# Antibody mutations at the helix and strand surface of a bacterial PIN domain protein

The antibody Fv studied here covered a surface of a bacterial PIN domain-containing protein where helices lay beside β-strands, forming a hydrophobic patch with a charged rim.

Target sequence: MIILDSGGITKLAERSHEALALLKKLRELDSPLIVPTVVMVESLHGNSPKDANTLRFLRTCVVEEMLPATIATRAAELRRLSRHGSAVDAVVVAHAEPGGTVISTDRVDMARLADYARDVQVIDV

Starting design: VH: QVQLQQWGAGLLKPSETLSLTCAVYGGSDDDDRSSWIRQPPGKGLEWIGEIKDRGRTNYNPSLKSRVTISVDTSKNQFSLKLSSVTAADTAVYYCARSSKDTIFRTLHNWGQGTLVTVSS VL: DVVMTQSPLSLPVTPGEPASISCRSSQSSPNILARLALDWYLQKPGQSPQLLIYLTFLRFSGVPDRFSGSGSGTDFTLKISRVEAEDVGVYYCMQRLQGQPTFGQGTKVEIK

Here is the predicted structure of the unmutated complex.
């Protein structure tokens, strides 16, 4: 399971040669990129032409539309234990638990949360 | 483009502290990661450790009690100290660096290497 | 610690022939990106290591297209479609997202 935060979306939506090659490889391996809808709030300007590239990229991802109370409660616990992180970052880590990978550009905040999560690895891009 | 130049004392006695410095030229990405790798003569590569975001370090567990990696951001330099050296620490020491320009921060810039010999 | 095991350790070649080097990890991560984060380096005689392949299959800038990488799970391969004299040196695989980075023991490629 691979989950993007807003920084990960920004980097991969650039569609560099490296990003396109990675995306192609992940498709061949049936390893979709997952985006929680709360991350879209951070990633979009909101009904703006500036969103065109991001929205195009998001169509290649799996959008996780649900925030179950179990995930929200776990995210709150992660914030308490780490004494750090935004609500959005904590939701991202909670969705990745257990055994998932978070792609991020803000690895300090994300790594602090992941230290208290079950088998969550943060990879910065 | 980006170039790494390293220096430090090449001959040590047992129990001394190895101290090497690596300077970065032609790049200034603040999100770079800086690493040290060593290679005993005629042998393979061994990762020593790295320093990343604001001084966070990660060390090879087999060396961690003796290793300190630090950065001087004003000089764009980073350094390695390895305390209590023995003949087993004789190696070529390389600095290496990655930047955010690659998706996963590969080690693509390497210094020229410094042979450090620990006499018996 | 993840141990990377290369085979063969010595590979005599004739220029123009293909060459293949394998690298096996001692364990497989459940994390697909960690499994993909397998890099290949060439250390030419008297030089520092230089990056050839990263993420298992991506050629680094300036690397000739005769070099290719592949792999799945714990098994990884570097191929040289037609070896040239300049390709001599020691090839290392390295994994970097399964705990601390670890290198294979190296494969020395030399002209017969």

Residues were numbered sequentially along each chain, not by an antibody scheme. At the outset, heavy Ile103 and Phe104 and light Leu33 covered a patch that included target Ile2, Leu22, Ile103, Ile123 and Val125. Light CDR-L2 lay along the helix bearing target Glu18 and Lys25, while charged heavy residues faced target Arg107 and Asp124. Nothing was measured in the laboratory; all structures and outcomes were computed.

## Light Arg59→Gln

Light Arg59, in CDR-L2, had no stable contact with the target. When Gln was introduced, the complex was predicted to be tighter than that of the starting design, and this variant became the current lead. Gln59 made no stable contact either. Elsewhere, light Tyr54 gained a hydrogen bond to target Glu18, while heavy Lys100 lost its backbone hydrogen bond to target Lys11 and heavy Ile103 left target Leu22. Any benefit was presumably indirect.

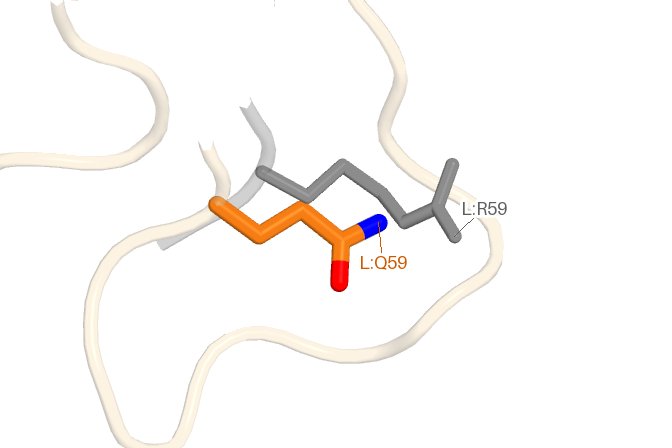
Light Arg59→Gln, with the old side chain gray and the new one orange; target residues, blue in the close-ups, are too distant to appear here. Throughout, dashed lines are the polar contacts of just the one model drawn; the text follows the consensus of the predictions, so the two can differ.

## Heavy Ile103→Leu

Heavy Ile103, in CDR-H3, rested against target Glu18 and Val125 and formed a backbone hydrogen bond to Glu18. The Leu form was predicted to perform better than the current lead and replaced it, carrying both mutations forward. Leu103 kept those contacts and also reached target Lys11 and Leu22. Heavy Arg105 gained a hydrogen bond to the backbone of target Val125, and light Leu58 settled against target Glu18. Leucine branches farther from the backbone than isoleucine, which may have suited this pocket better.

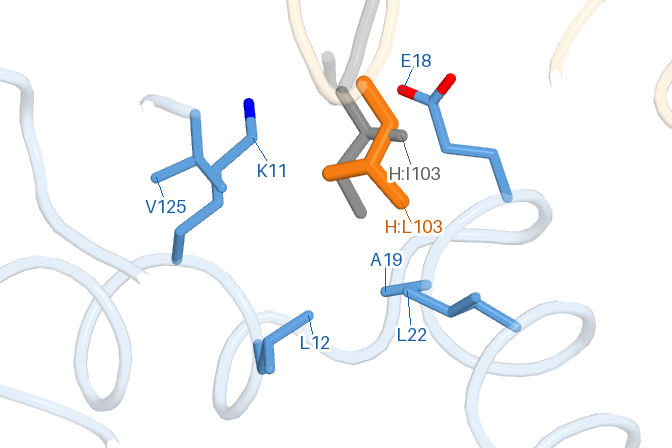
Heavy Ile103→Leu among target Lys11, Glu18, Leu22 and Val125.

## Light Leu97→Phe

Light Leu97, in CDR-L3, lay against target Ile123 and made a backbone hydrogen bond to target Gln121. The Phe variant was predicted to bind far less strongly than the current lead. Phe97 only grazed Gln121, and heavy Phe104 lost contact with target Ile103. The ring was probably too bulky to sit against the strand.

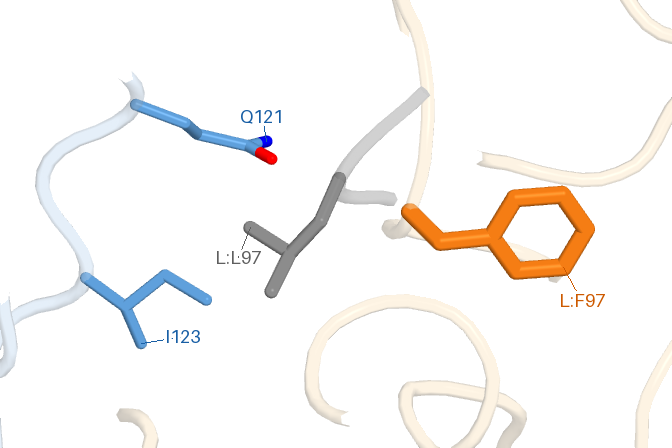
Light Leu97→Phe beside target Gln121 and Ile123.

## Light Ile32→Pro

Light Ile32, in CDR-L1, touched target Ile2, Leu29 and Ser31. In the computational screen, Pro was predicted to leave binding about unchanged and was not retained. Pro32 kept Ile2 and Ser31 but gave up Leu29, and light Leu58 left target Glu18. A compact nonpolar ring apparently sufficed here.

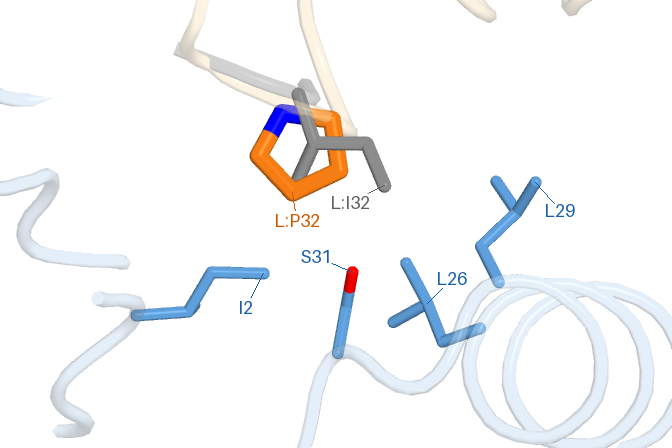
Light Ile32→Pro near target Ile2, Leu29 and Ser31.

## Light Leu36→Val

Light Leu36, also in CDR-L1, packed against target Lys25. With Val in its place, the modelled complex was much weaker. Val36 merely brushed target Leu29, and light Leu58 left target Glu18, although heavy Arg54 gained contact with target Val108. The shorter side chain probably could not reach the hydrocarbon stem of Lys25.

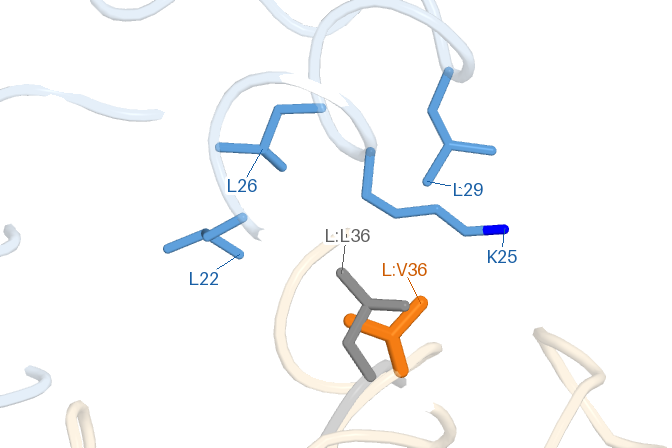
Light Leu36→Val facing target Leu22, Lys25, Leu26 and Leu29.

## Heavy Arg33→Ser

Heavy Arg33, in CDR-H1, formed salt bridges with target Asp106 and Asp124. The Ser form was computed to perform worse than the current lead. Ser33 had no persistent target contact, most likely because it lacked both the length and the charge to engage the aspartates.

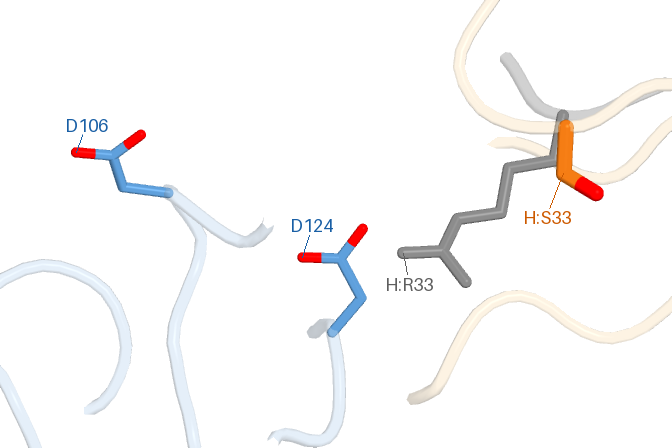
Heavy Arg33→Ser opposite target Asp106 and Asp124.

## Heavy Asp53→Tyr

Heavy Asp53, in CDR-H2, touched target Val108 and sat near the like charge of target Asp106. The Tyr variant was expected to bind about as strongly as the current lead and was set aside. Tyr53 only skimmed target Asp106, Arg107 and Val108. Relief from repulsion may have offset the lost packing, or the position may have contributed little.

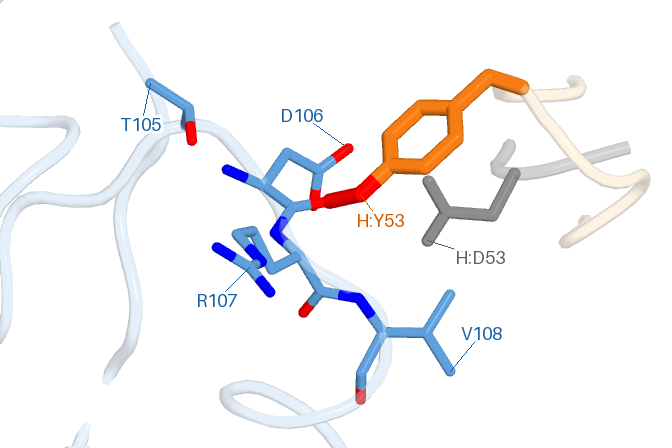
Heavy Asp53→Tyr near target Asp106, Arg107 and Val108.

## Light Tyr54→Phe

Light Tyr54, a framework residue next to CDR-L2, hydrogen-bonded to target Glu18. Phe was predicted to weaken binding. Its ring lay against Glu18 without the hydrogen bond, and heavy Leu103 lost target Lys11. Since the mutation removed only a hydroxyl, that group appeared to matter.

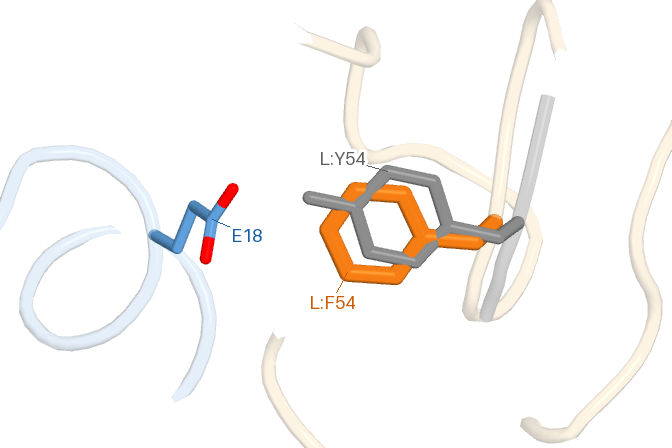
Light Tyr54→Phe beside target Glu18.

## Heavy Asp53→Phe

Heavy Asp53 still lay against target Val108, close to target Asp106. When Phe was introduced, the modelled complex was essentially no different, and the current lead stood. Phe53 found no lasting contact. As with Tyr, exchanging the acid for an aromatic ring offered no net gain, suggesting a permissive position.

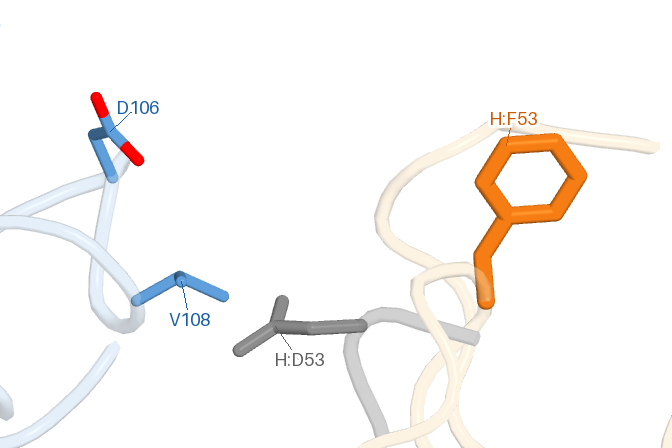
Heavy Asp53→Phe near target Asp106 and Val108.

## Light Leu97→Glu

Light Leu97 linked CDR-L3 to target Gln121 and Ile123. The Glu form was predicted to perform far worse than the current lead. Glu97 preserved both contacts but brought a negative charge near target Asp124. Heavy Phe104 left target Ile103 and light Leu36 left target Lys25, while heavy Leu103 gained target Leu12. Repulsion may have compounded the cost of placing a polar group against Ile123.

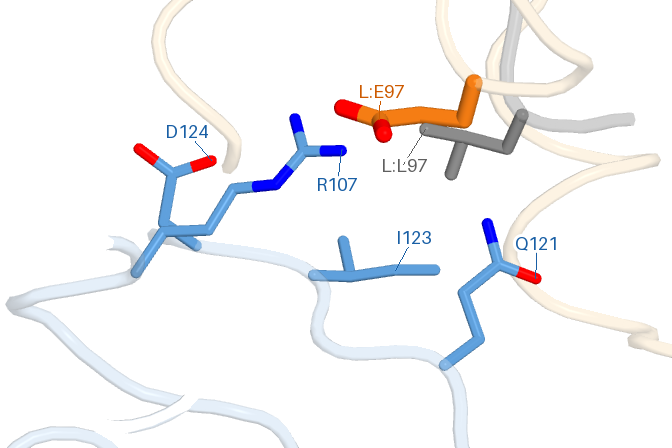
Light Leu97→Glu near target Gln121, Ile123 and Asp124.

## Light Tyr54→Lys

The hydroxyl of light Tyr54 bonded to target Glu18. The Lys variant was computed to bind less strongly than the current lead. Lys54 packed against Glu18 and formed a salt bridge with it, but heavy Phe104 lost target Ile103. Together with the Phe result, this suggested that the site favored ring and hydroxyl combined, which a flexible cation could not replace.

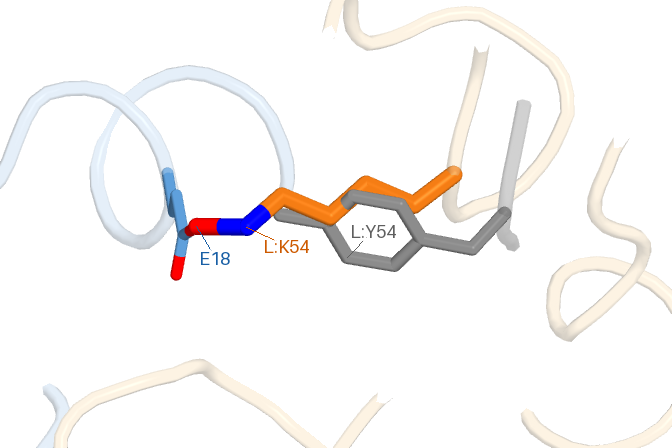
Light Tyr54→Lys beside target Glu18.

## Heavy Lys52→Tyr

Heavy Lys52, in CDR-H2, made no consistent target contact. Tyr was predicted to leave binding much the same and was not kept. Its ring reached target Val108, but this peripheral contact seemingly added little.

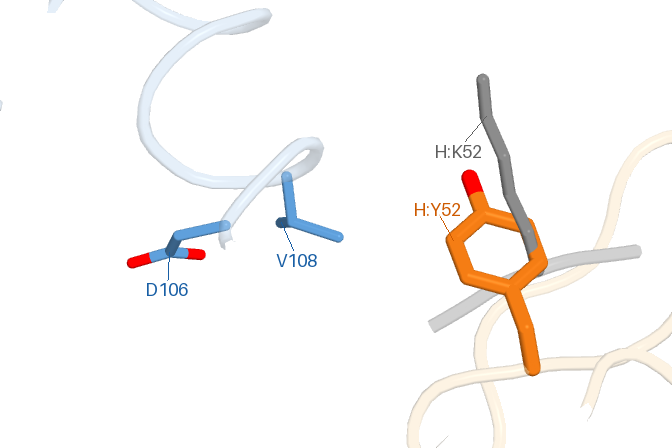
Heavy Lys52→Tyr near target Asp106 and Val108.

## Heavy Arg56→Trp

Heavy Arg56, in the same loop, made only glancing contact with target Ala111. When Trp was introduced, the predicted complex was weaker. Trp56 and heavy Arg54 both came to rest on target Val108, and Arg54 gained a salt bridge with target Asp109. These added contacts did not explain the decline.

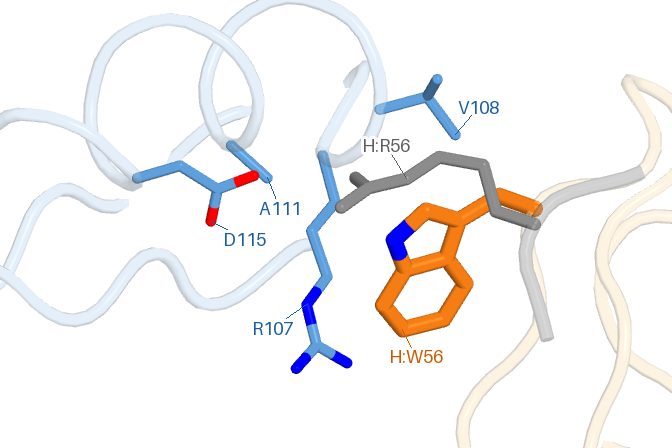
Heavy Arg56→Trp near target Arg107, Val108, Ala111 and Asp115.

## Heavy Leu103→Val

Heavy Leu103 packed among target Lys11, Glu18, Leu22 and Val125. In the model, the Val form performed far worse than the current lead. Val103 kept only Glu18, including the backbone hydrogen bond; heavy Phe104 also lost target Ile103, and light Ile32 lost target Ser31. The order of Leu, then Ile, then Val suggested that the pocket rewarded bulk held away from the backbone.

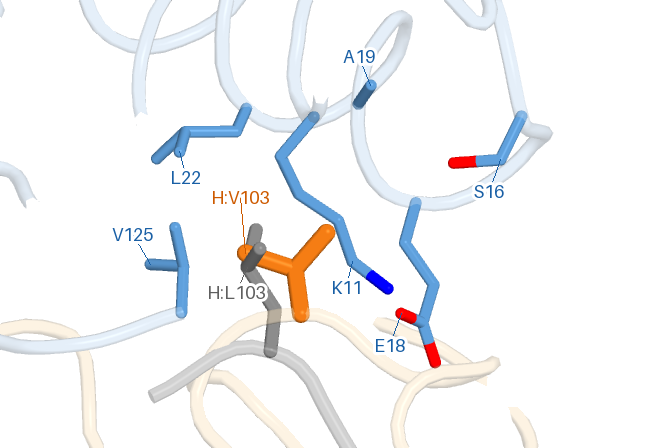
Heavy Leu103→Val among target Lys11, Glu18, Leu22 and Val125.

## Light Leu36→Pro

Light Leu36 rested on the target helix at Lys25. The Pro variant was predicted to bind far less strongly than the current lead. No reliable pose emerged, so its contacts could not be assessed. Like valine, proline lacks the reach of leucine, and it may also have distorted CDR-L1.

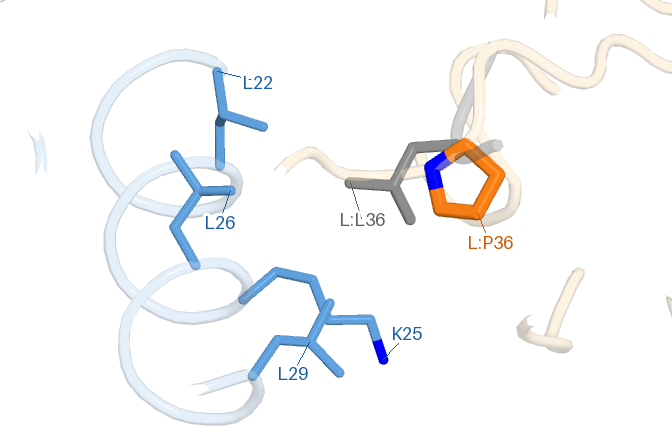
Light Leu36→Pro, laid onto the earlier design's pose, near target Leu22, Lys25, Leu26 and Leu29.

## Light Leu97→Gln

Light Leu97 combined packing on target Ile123 with a backbone hydrogen bond to target Gln121. Gln was predicted to weaken binding greatly. It kept Ile123 but lost the hydrogen bond, while heavy Phe104, light Leu36 and light Leu58 left target Ile103, Lys25 and Glu18, respectively. Because Gln is neutral, charge alone could not account for the sensitivity of this position. Phe, Glu and Gln all separated heavy Phe104 from target Ile103, suggesting that the shape and hydrophobicity of leucine helped seat the neighboring loop.

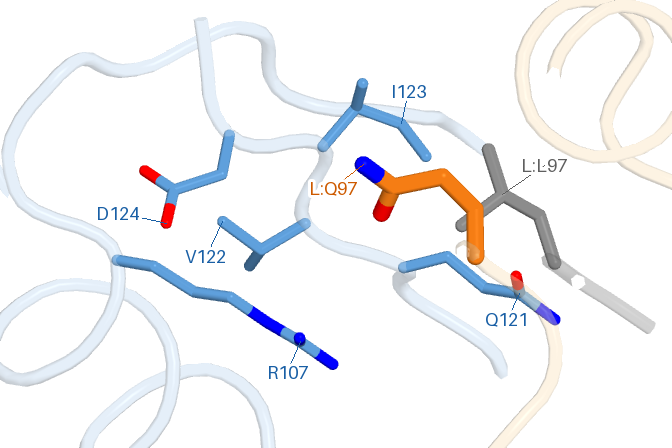
Light Leu97→Gln near target Gln121, Ile123 and Asp124.

## Light Arg59→Gln + heavy Ile103→Leu

The best design overall carried these two mutations. It was predicted to bind far better than the starting design, with moderate confidence in the modelled interface.

Final design: VH: QVQLQQWGAGLLKPSETLSLTCAVYGGSDDDDRSSWIRQPPGKGLEWIGEIKDRGRTNYNPSLKSRVTISVDTSKNQFSLKLSSVTAADTAVYYCARSSKDTLFRTLHNWGQGTLVTVSS VL: DVVMTQSPLSLPVTPGEPASISCRSSQSSPNILARLALDWYLQKPGQSPQLLIYLTFLQFSGVPDRFSGSGSGTDFTLKISRVEAEDVGVYYCMQRLQGQPTFGQGTKVEIK

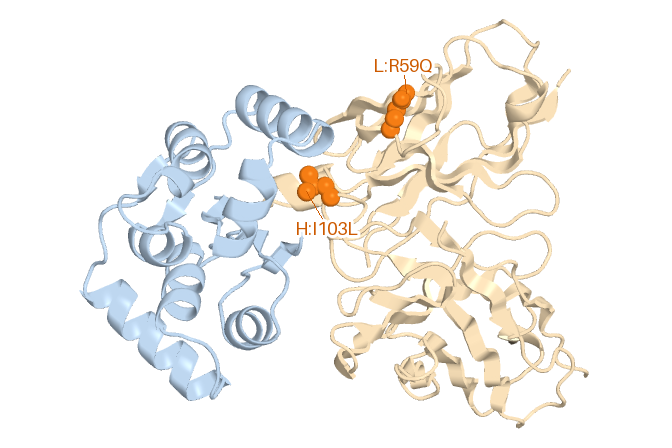
The final complex, with the target pale blue, the binder pale orange and the mutated side chains as orange spheres.

## What the target asked of a binder

The predictions favored leucine at heavy 103, between target Leu22 and Val125; at light 97, against target Ile123; and at light 36, against target Lys25. Heavy Phe104 and light Leu33 covered the rest of the hydrophobic patch, although neither was mutated. On the rim, the predictions favored Arg at heavy 33 for target Asp106 and Asp124, and Tyr at light 54 for target Glu18. Gln was preferred to Arg at light 59, apparently indirectly.

The changes to avoid, by the same predictions, were shorter side chains at heavy 103 or light 36, aromatic or polar ones at light 97, Trp at heavy 56, and loss of the heavy 33 arginine or light 54 tyrosine. Light 32 tolerated Pro and heavy 52 and 53 tolerated aromatic rings, but none of the aromatic residues placed near target Val108 improved predicted binding.